Student: The target is a cyclic nucleotide-binding domain-containing protein from a Rhodospirillales bacterium.

Target sequence: MADKGAVTIECRAGDVLFEQGQPGDRAYMVRDGLLEVSLIVNGDKQVLGAVGPGEIVGEMALIDDQPRMATVTALDDCVLLAIDRASFRTRLDATDKTTRHLLNRFIHLIRAMAARLAESRAQPR

Starting minibinder: MSEYEKEALAFLLKALRIYIEYIVFDGGSPLSFEEFFELFFKMAKERLPKEFVEELKREYKKL

Predicted structure:
């Protein structure tokens, strides 16, 4: 795997890598450490899970060009590989059109589910 | 209900990360679109209520 266009970064436990609603211009692959994925629903933090070595986060914004769906926070000190939009898109666009359409539909479902979760909890009657 | 929605969202995000790793970084997925879709909903049925999985399936097909 070529590492051109990728930059190693470090973050400390508790650091916020990016926040729900922010624009995104890069994805991150975890080289070491753990990240937490969460989102705010009706003012309450909802933890969706953890992301560990070999896994990527932040890719959704690079695929569909929409804001960050979730907040990502370091659970411990992390070493990450930051992959900019151009490098990520070069790799993604090398895949066939059917695959890219599937990914966009899947991401649309994910965002719709997140919106439903926020709506159902915002109107508790 | 909201616990199931949160669990479903977490599962969808994990599934997306797995598929992205294959197609973007590992040189391609061994699964076709249809195979990935069926595997996803089979796994979802193991973790989530049947009615909720059927609703997810309907929402996906609308897209």
């Amino acid at each position: 795997m070529a590492d051109k266009g990728a930059v190693t970064i470090e973050c400390r436990a508790g650091d916020v890598l990016f926040e729900q609603g922010q624009p995104g211009d890069r994805a991150y692959m975890v080289r070491d450490g753990l990240l937490e994925v969460s989102l705010i629903v009706n003012g309450d933090k909802q933890v969706l899970g953890a992301v560990g070595p070999g896994e990527i986060v932040g890719e959704m914004a690079l695929i569909d060009d929409q804001p960050r769906m979730a907040t990502v926070t370091a659970l411990d000190d992390c070493v990450l590989l930051a992959i900019d939009r151009a490098s990520f898109r070069t790799r993604l666009d090398a895949t066939d059109k059917t695959t890219r359409h599937l990914l966009n539909r899947f991401i649309h479902l994910i965002r719709a589910m997140a919106a439903r979760l926020a709506e159902s909890r915002a109107q508790p009657r | 209900m909201s616990e199931y929605e949160k669990e479903a969202l977490a599962f969808l995000l994990k599934a997306l990360r797995i598929y992205i790793e294959y197609i973007v970084f590992d040189g391609g997925s061994p699964l076709s679109f249809e195979e990935f879709f069926e595997l996803f909903f089979k796994m979802a049925k193991e973790r989530l209520p049947k009615e909720f999985v059927e609703e997810l399936k309907r929402e996906y097909k609308k897209l």

All structures and changes in binding here come from prediction, not measurement. What happens in the first trial, R17S?

Tutor: Predicted affinity rises sharply. In the binder's first helix, R17 lies against target V51 and I56, whereas serine hydrogen-bonds to the backbone of I56. Binder K14 also gains a hydrogen bond to the target's A50 backbone and contact with target E55, while binder E21 reaches I56. The smaller side chain probably lets the helix settle against these strands. This becomes the working design.

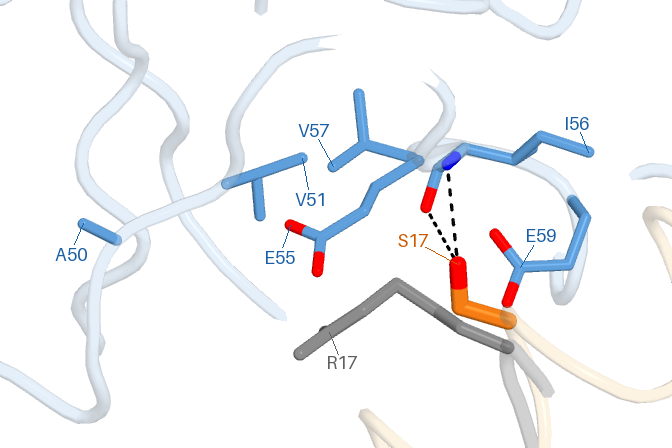
R17S near target A50, V51, E55 and I56, with the old side chain gray, the new one orange and target residues blue. Dashes in these pictures mark polar contacts in a single prediction; the text goes by what most predictions agree on, which may be fewer bonds.

Student: What does reversing a charge with K6E do?

Tutor: Predicted affinity is essentially unchanged. This first-helix position trades a hydrogen bond to the target's V47 backbone for one to Q46, adds a salt bridge with target R121 and stays against L117. The exchange may simply be an even one. The working design keeps K6.

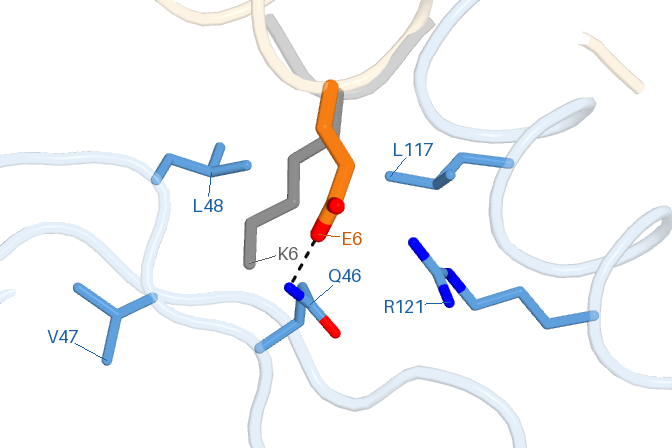
K6E beside target Q46, V47, L117 and R121.

Student: How about K14R+S17V+K61R?

Tutor: Predicted affinity falls steeply, and the set is dropped. No reliable bound arrangement emerges, so the new contacts are unknown. Valine cannot make serine's side-chain hydrogen bond to target I56, and replacing K14 may disturb its links to target A50 and E55. K61, in the third helix, only grazes target R105 beforehand. None of the mutations can be blamed individually.

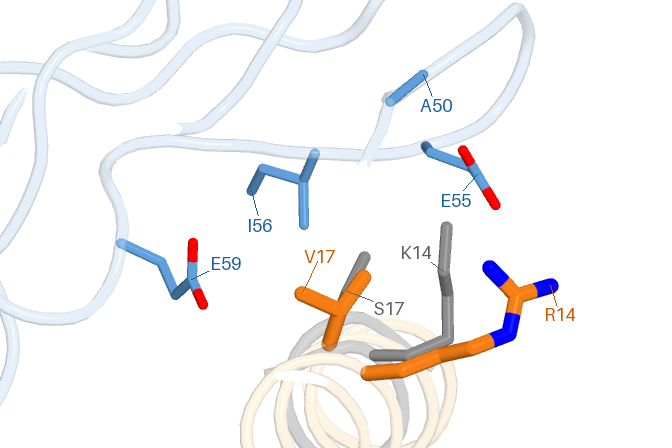
K14R and S17V with target A50, E55, I56 and E59.

Student: And L12I, which swaps one isomer for another?

Tutor: It is predicted to destabilize the complex greatly. From the first helix, L12 rests on target F106, L109, I110 and M113. Isoleucine loses L109, and binder Y60 loses its hydrogen bond to the target's L102 backbone, despite gains elsewhere. Isoleucine branches right beside the backbone, which may fit poorly where these helices meet. The mutation is not kept.

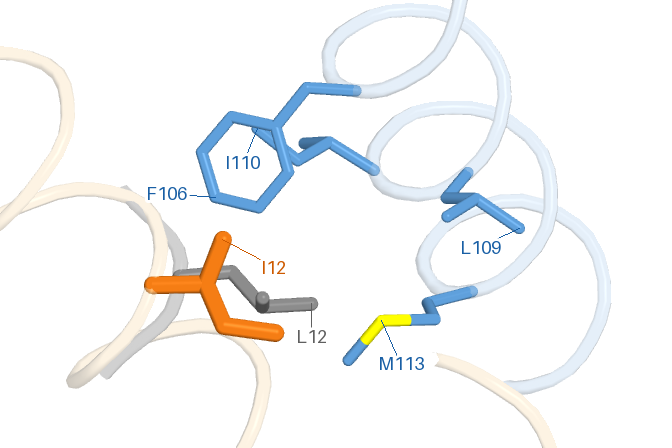
L12I facing target F106, L109, I110 and M113.

Student: What comes of S2E+I20L?

Tutor: Predicted affinity decreases, so neither is retained. I20, in the first helix, sits among target E59, I63, F88 and L103; leucine no longer reaches F88, and binder E21 loses target I56. Position 2 gives up a faint touch on target L117 and S120. A poorer fit at position 20 is plausible, though this trial does not isolate it.

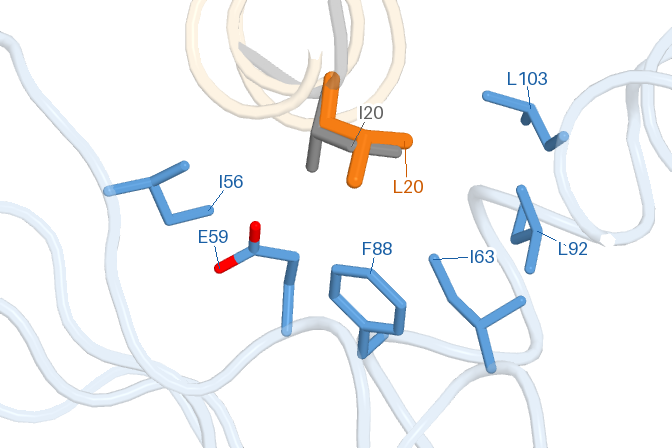
I20L among target E59, I63, F88 and L103.

Student: What about A10K+L12A+K61D?

Tutor: Together they are predicted to stabilize the complex, and all join the working design. In the first helix, K10 leans on target L48, which alanine hardly reaches. A12 keeps target F106 and I110 but gives up L109 and M113, while binder L9 picks up M113. D61 hydrogen-bonds through its backbone to target R105. Credit cannot be divided, but since alanine also loses L109, isoleucine's earlier trouble seems more likely to be its shape than that missing contact.

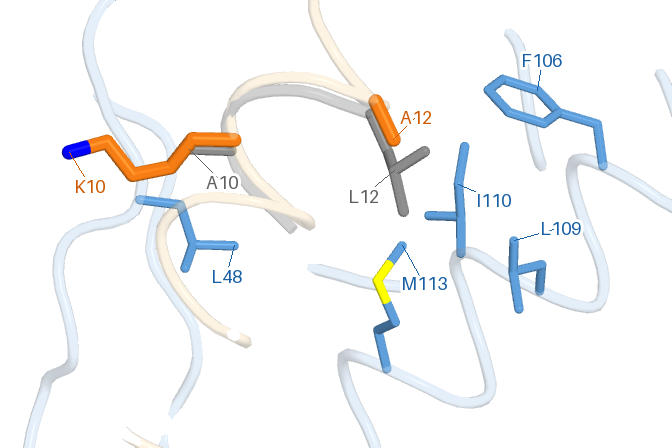
L12A and A10K with target L48, F106, L109, I110 and M113.

Student: How does K6E+F33A fare?

Tutor: Predicted affinity increases, and both are carried forward. E6 again bonds with target Q46 and pairs with R121. In the second helix, A33 keeps target T99 and L102 but releases L103 and F106. Binder F37 now meets L102 and L103, and binder A15 meets F106, although binder Y60 loses its hydrogen bond to L102. K6E alone was neutral earlier, so the gain may reflect repacking around A33, the combination or the changed background.

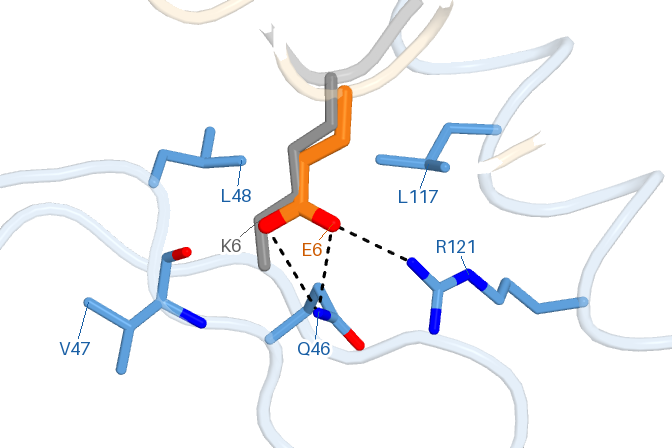
K6E with target Q46, L48, L117 and R121.

Student: What happens with E5M+A12E+E59P?

Tutor: There is a large fall in predicted affinity, with no trustworthy placement of the binder, so the set is discarded. Binder E5 and E59 both form salt bridges with target R116, which their replacements cannot do. A12E puts a charge where alanine faces the nonpolar target F106 and I110, and proline may disrupt the third helix. Any of these could contribute.

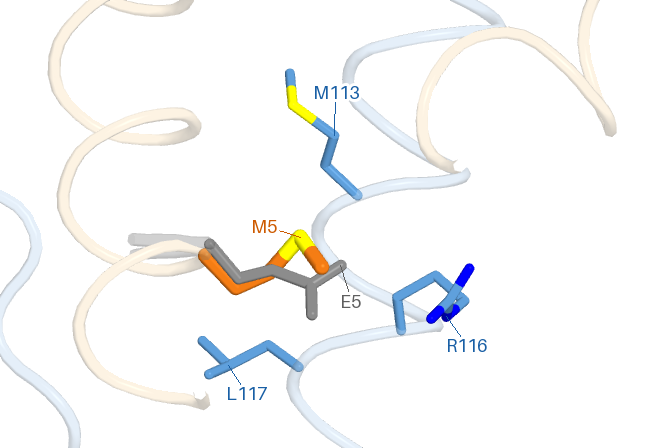
E5M near target M113, R116 and L117.

Student: And S2E by itself?

Tutor: Predicted affinity holds about level. Near the start of the first helix, serine only brushes target L117, S120 and R121, and glutamate remains just as peripheral. S2 stays. This adds to the suspicion that I20L drove the earlier decrease.

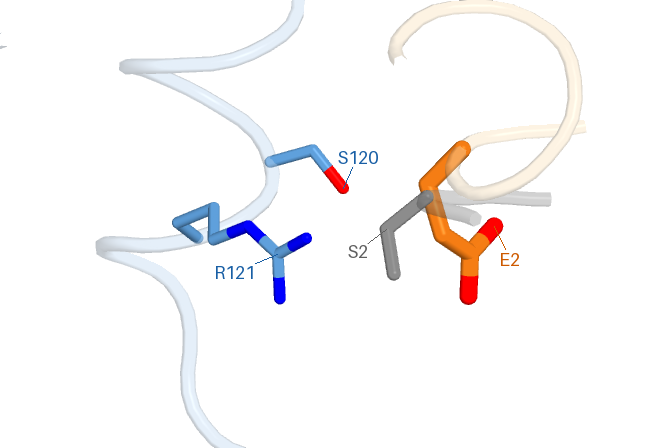
S2E beside target S120 and R121.

Student: What does E21V+L63A do?

Tutor: This pair is predicted to stabilize the complex and enters the working design. V21, in the first helix, keeps contact with target I56 and adds M29. At the binder's tail, A63 touches target R105 and H108 just as leucine does. Valine plausibly suits the greasy M29 and I56 surface better than a charge, but neither mutation is tested alone.

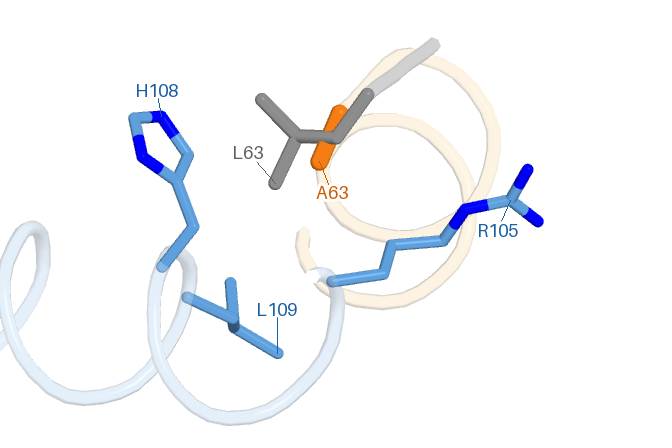
L63A near target R105, H108 and L109.

Student: How about a slightly larger side chain, with A8V?

Tutor: Predicted affinity decreases sharply, so A8 remains. Alanine in this first-helix position scarcely reaches target M113, while valine presses against it. Some contacts appear elsewhere, but binder E5 loses M113, binder V24 loses target L92, and binder E59 loses its salt bridge to target R116. The added bulk may shift the binder, making a local gain costly across the interface.

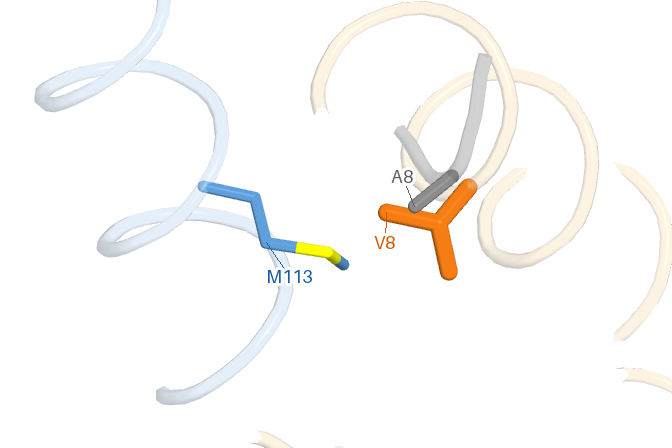
A8V next to target M113.

Student: What is the result of E6Q+L16K+F25Y?

Tutor: Predicted affinity falls, and the working design stays as it is. All three sit in the first helix. Q6 loses the bonds to target Q46 and R121. K16 forms a salt bridge with target E59 but loses I107, and Y25 loses target I56. Burying lysine near target M60, F106 and I110 may cost more than the salt bridge returns, though the other mutations could matter too.

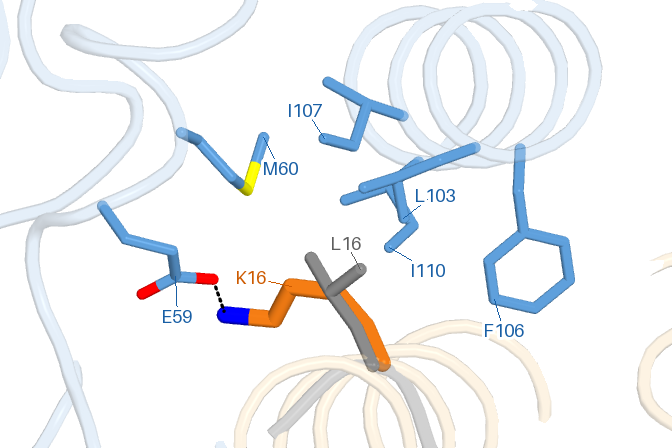
L16K among target E59, M60, F106, I107 and I110.

Student: And L9Y+V24G?

Tutor: They are predicted to destabilize the complex severely, and neither is kept. In the first helix, Y9 gains target M69 but loses M113, while binder E6 parts from target Q46 and L117. Farther along, V24 nestles against target F88, R91 and L92; glycine offers only a backbone hydrogen bond to R91. Crowding by tyrosine, lost packing and a floppier helix are all possible causes.

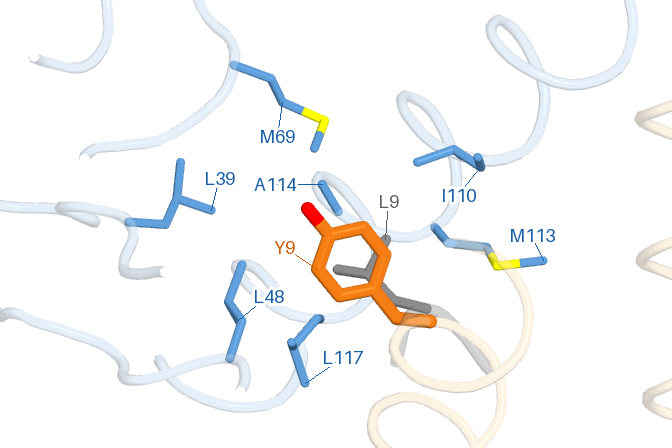
L9Y with target L48, M69, I110, M113 and A114.

Student: What does S2E do in the current working design?

Tutor: Predicted affinity again hardly moves. Serine's glancing touch on target S120 gives way to no lasting contact, which suggests this position contributes little. The mutation is left out.

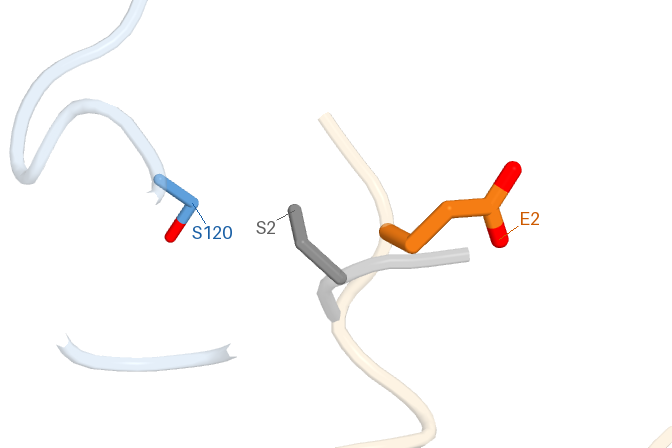
S2E near target S120.

Student: What about E59W in the binder?

Tutor: Predicted affinity falls a long way. Tryptophan on the third helix keeps target L109 and adds A112, but forfeits glutamate's salt bridge to R116. Binder E5 and Y19 also lose target M113 and L103, respectively. The charge pair seems more useful here than extra nonpolar surface, although the ring's bulk may also interfere. Glutamate stays.

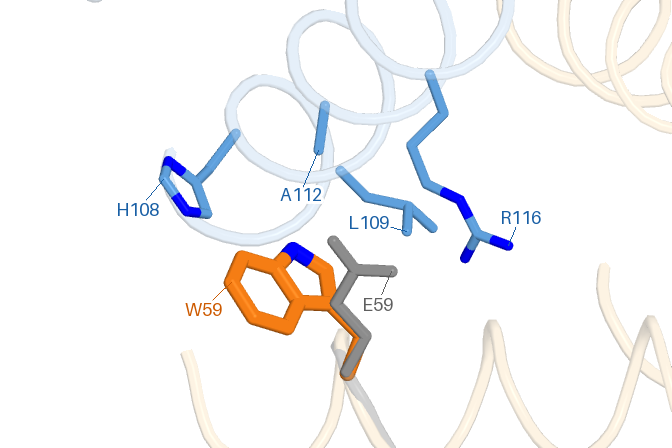
Binder E59W beside target H108, L109, A112 and R116.

Student: How does K62S turn out?

Tutor: It leaves predicted affinity about the same. Neither side chain at this third-helix position makes a persistent contact with the target, which fits the result. K62 is retained.

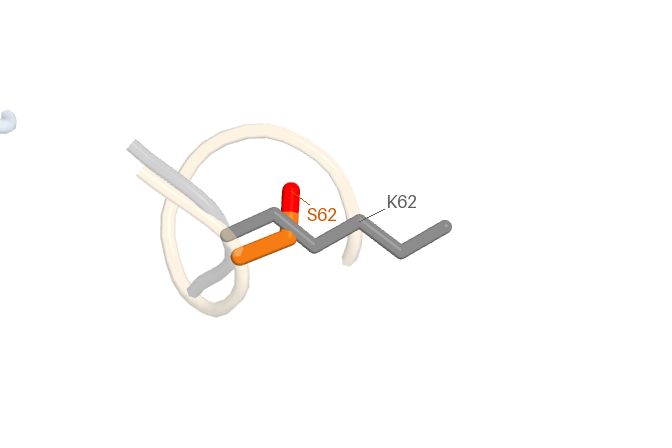
K62S, with no target residue close enough to be drawn.

Student: Which design is best overall?

Tutor: The working design carrying K6E+A10K+L12A+R17S+E21V+F33A+K61D+L63A. Its predicted affinity is far above that of the start, and its interface is modelled with confidence.

Final sequence: MSEYEEEALKFALKALSIYIVYIVFDGGSPLSAEEFFELFFKMAKERLPKEFVEELKREYDKA

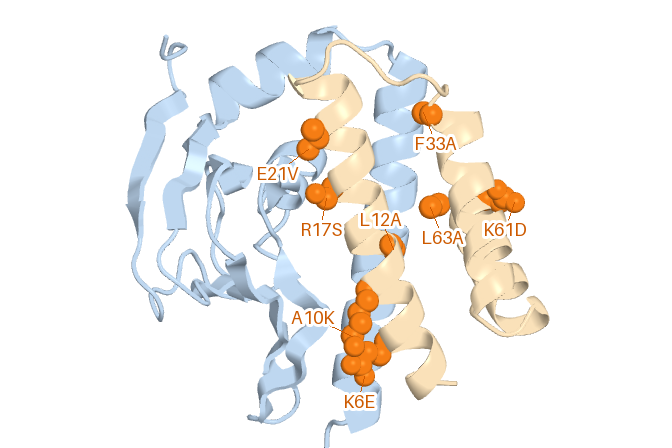
The whole final complex, with the target pale blue, the binder pale orange and side chains that differ from the start as orange spheres.

Student: So what does this target want from a binder?

Tutor: The predictions favor a first helix with a nonpolar face. Binder L9, L13 and L16 cover a surface including target L48, M60, F106 and I110, while I20, V21, V24 and F25 extend it toward target M29, I56, F88 and L92. Binder F37, F40 and F41 add aromatic packing from the second helix.

They also favor small side chains where the fit appears tight: alanine at binder positions 8 and 12, and serine at 17 to bond with the target's I56 backbone, the clearest gain from a single mutation. Around that core, the favored design pairs charges: binder E5 and E59 with target R116, binder E6 with target R121, and binder K14 with target E55.

The predictions argue against valine at binder position 8, isoleucine at 12 and tryptophan at 59. Less directly, because those mutations come in groups, they discourage charges at 12 or 16, leucine at 20 and glycine at 24. Overall, they favor a close fit that preserves the surrounding polar bonds over added bulk.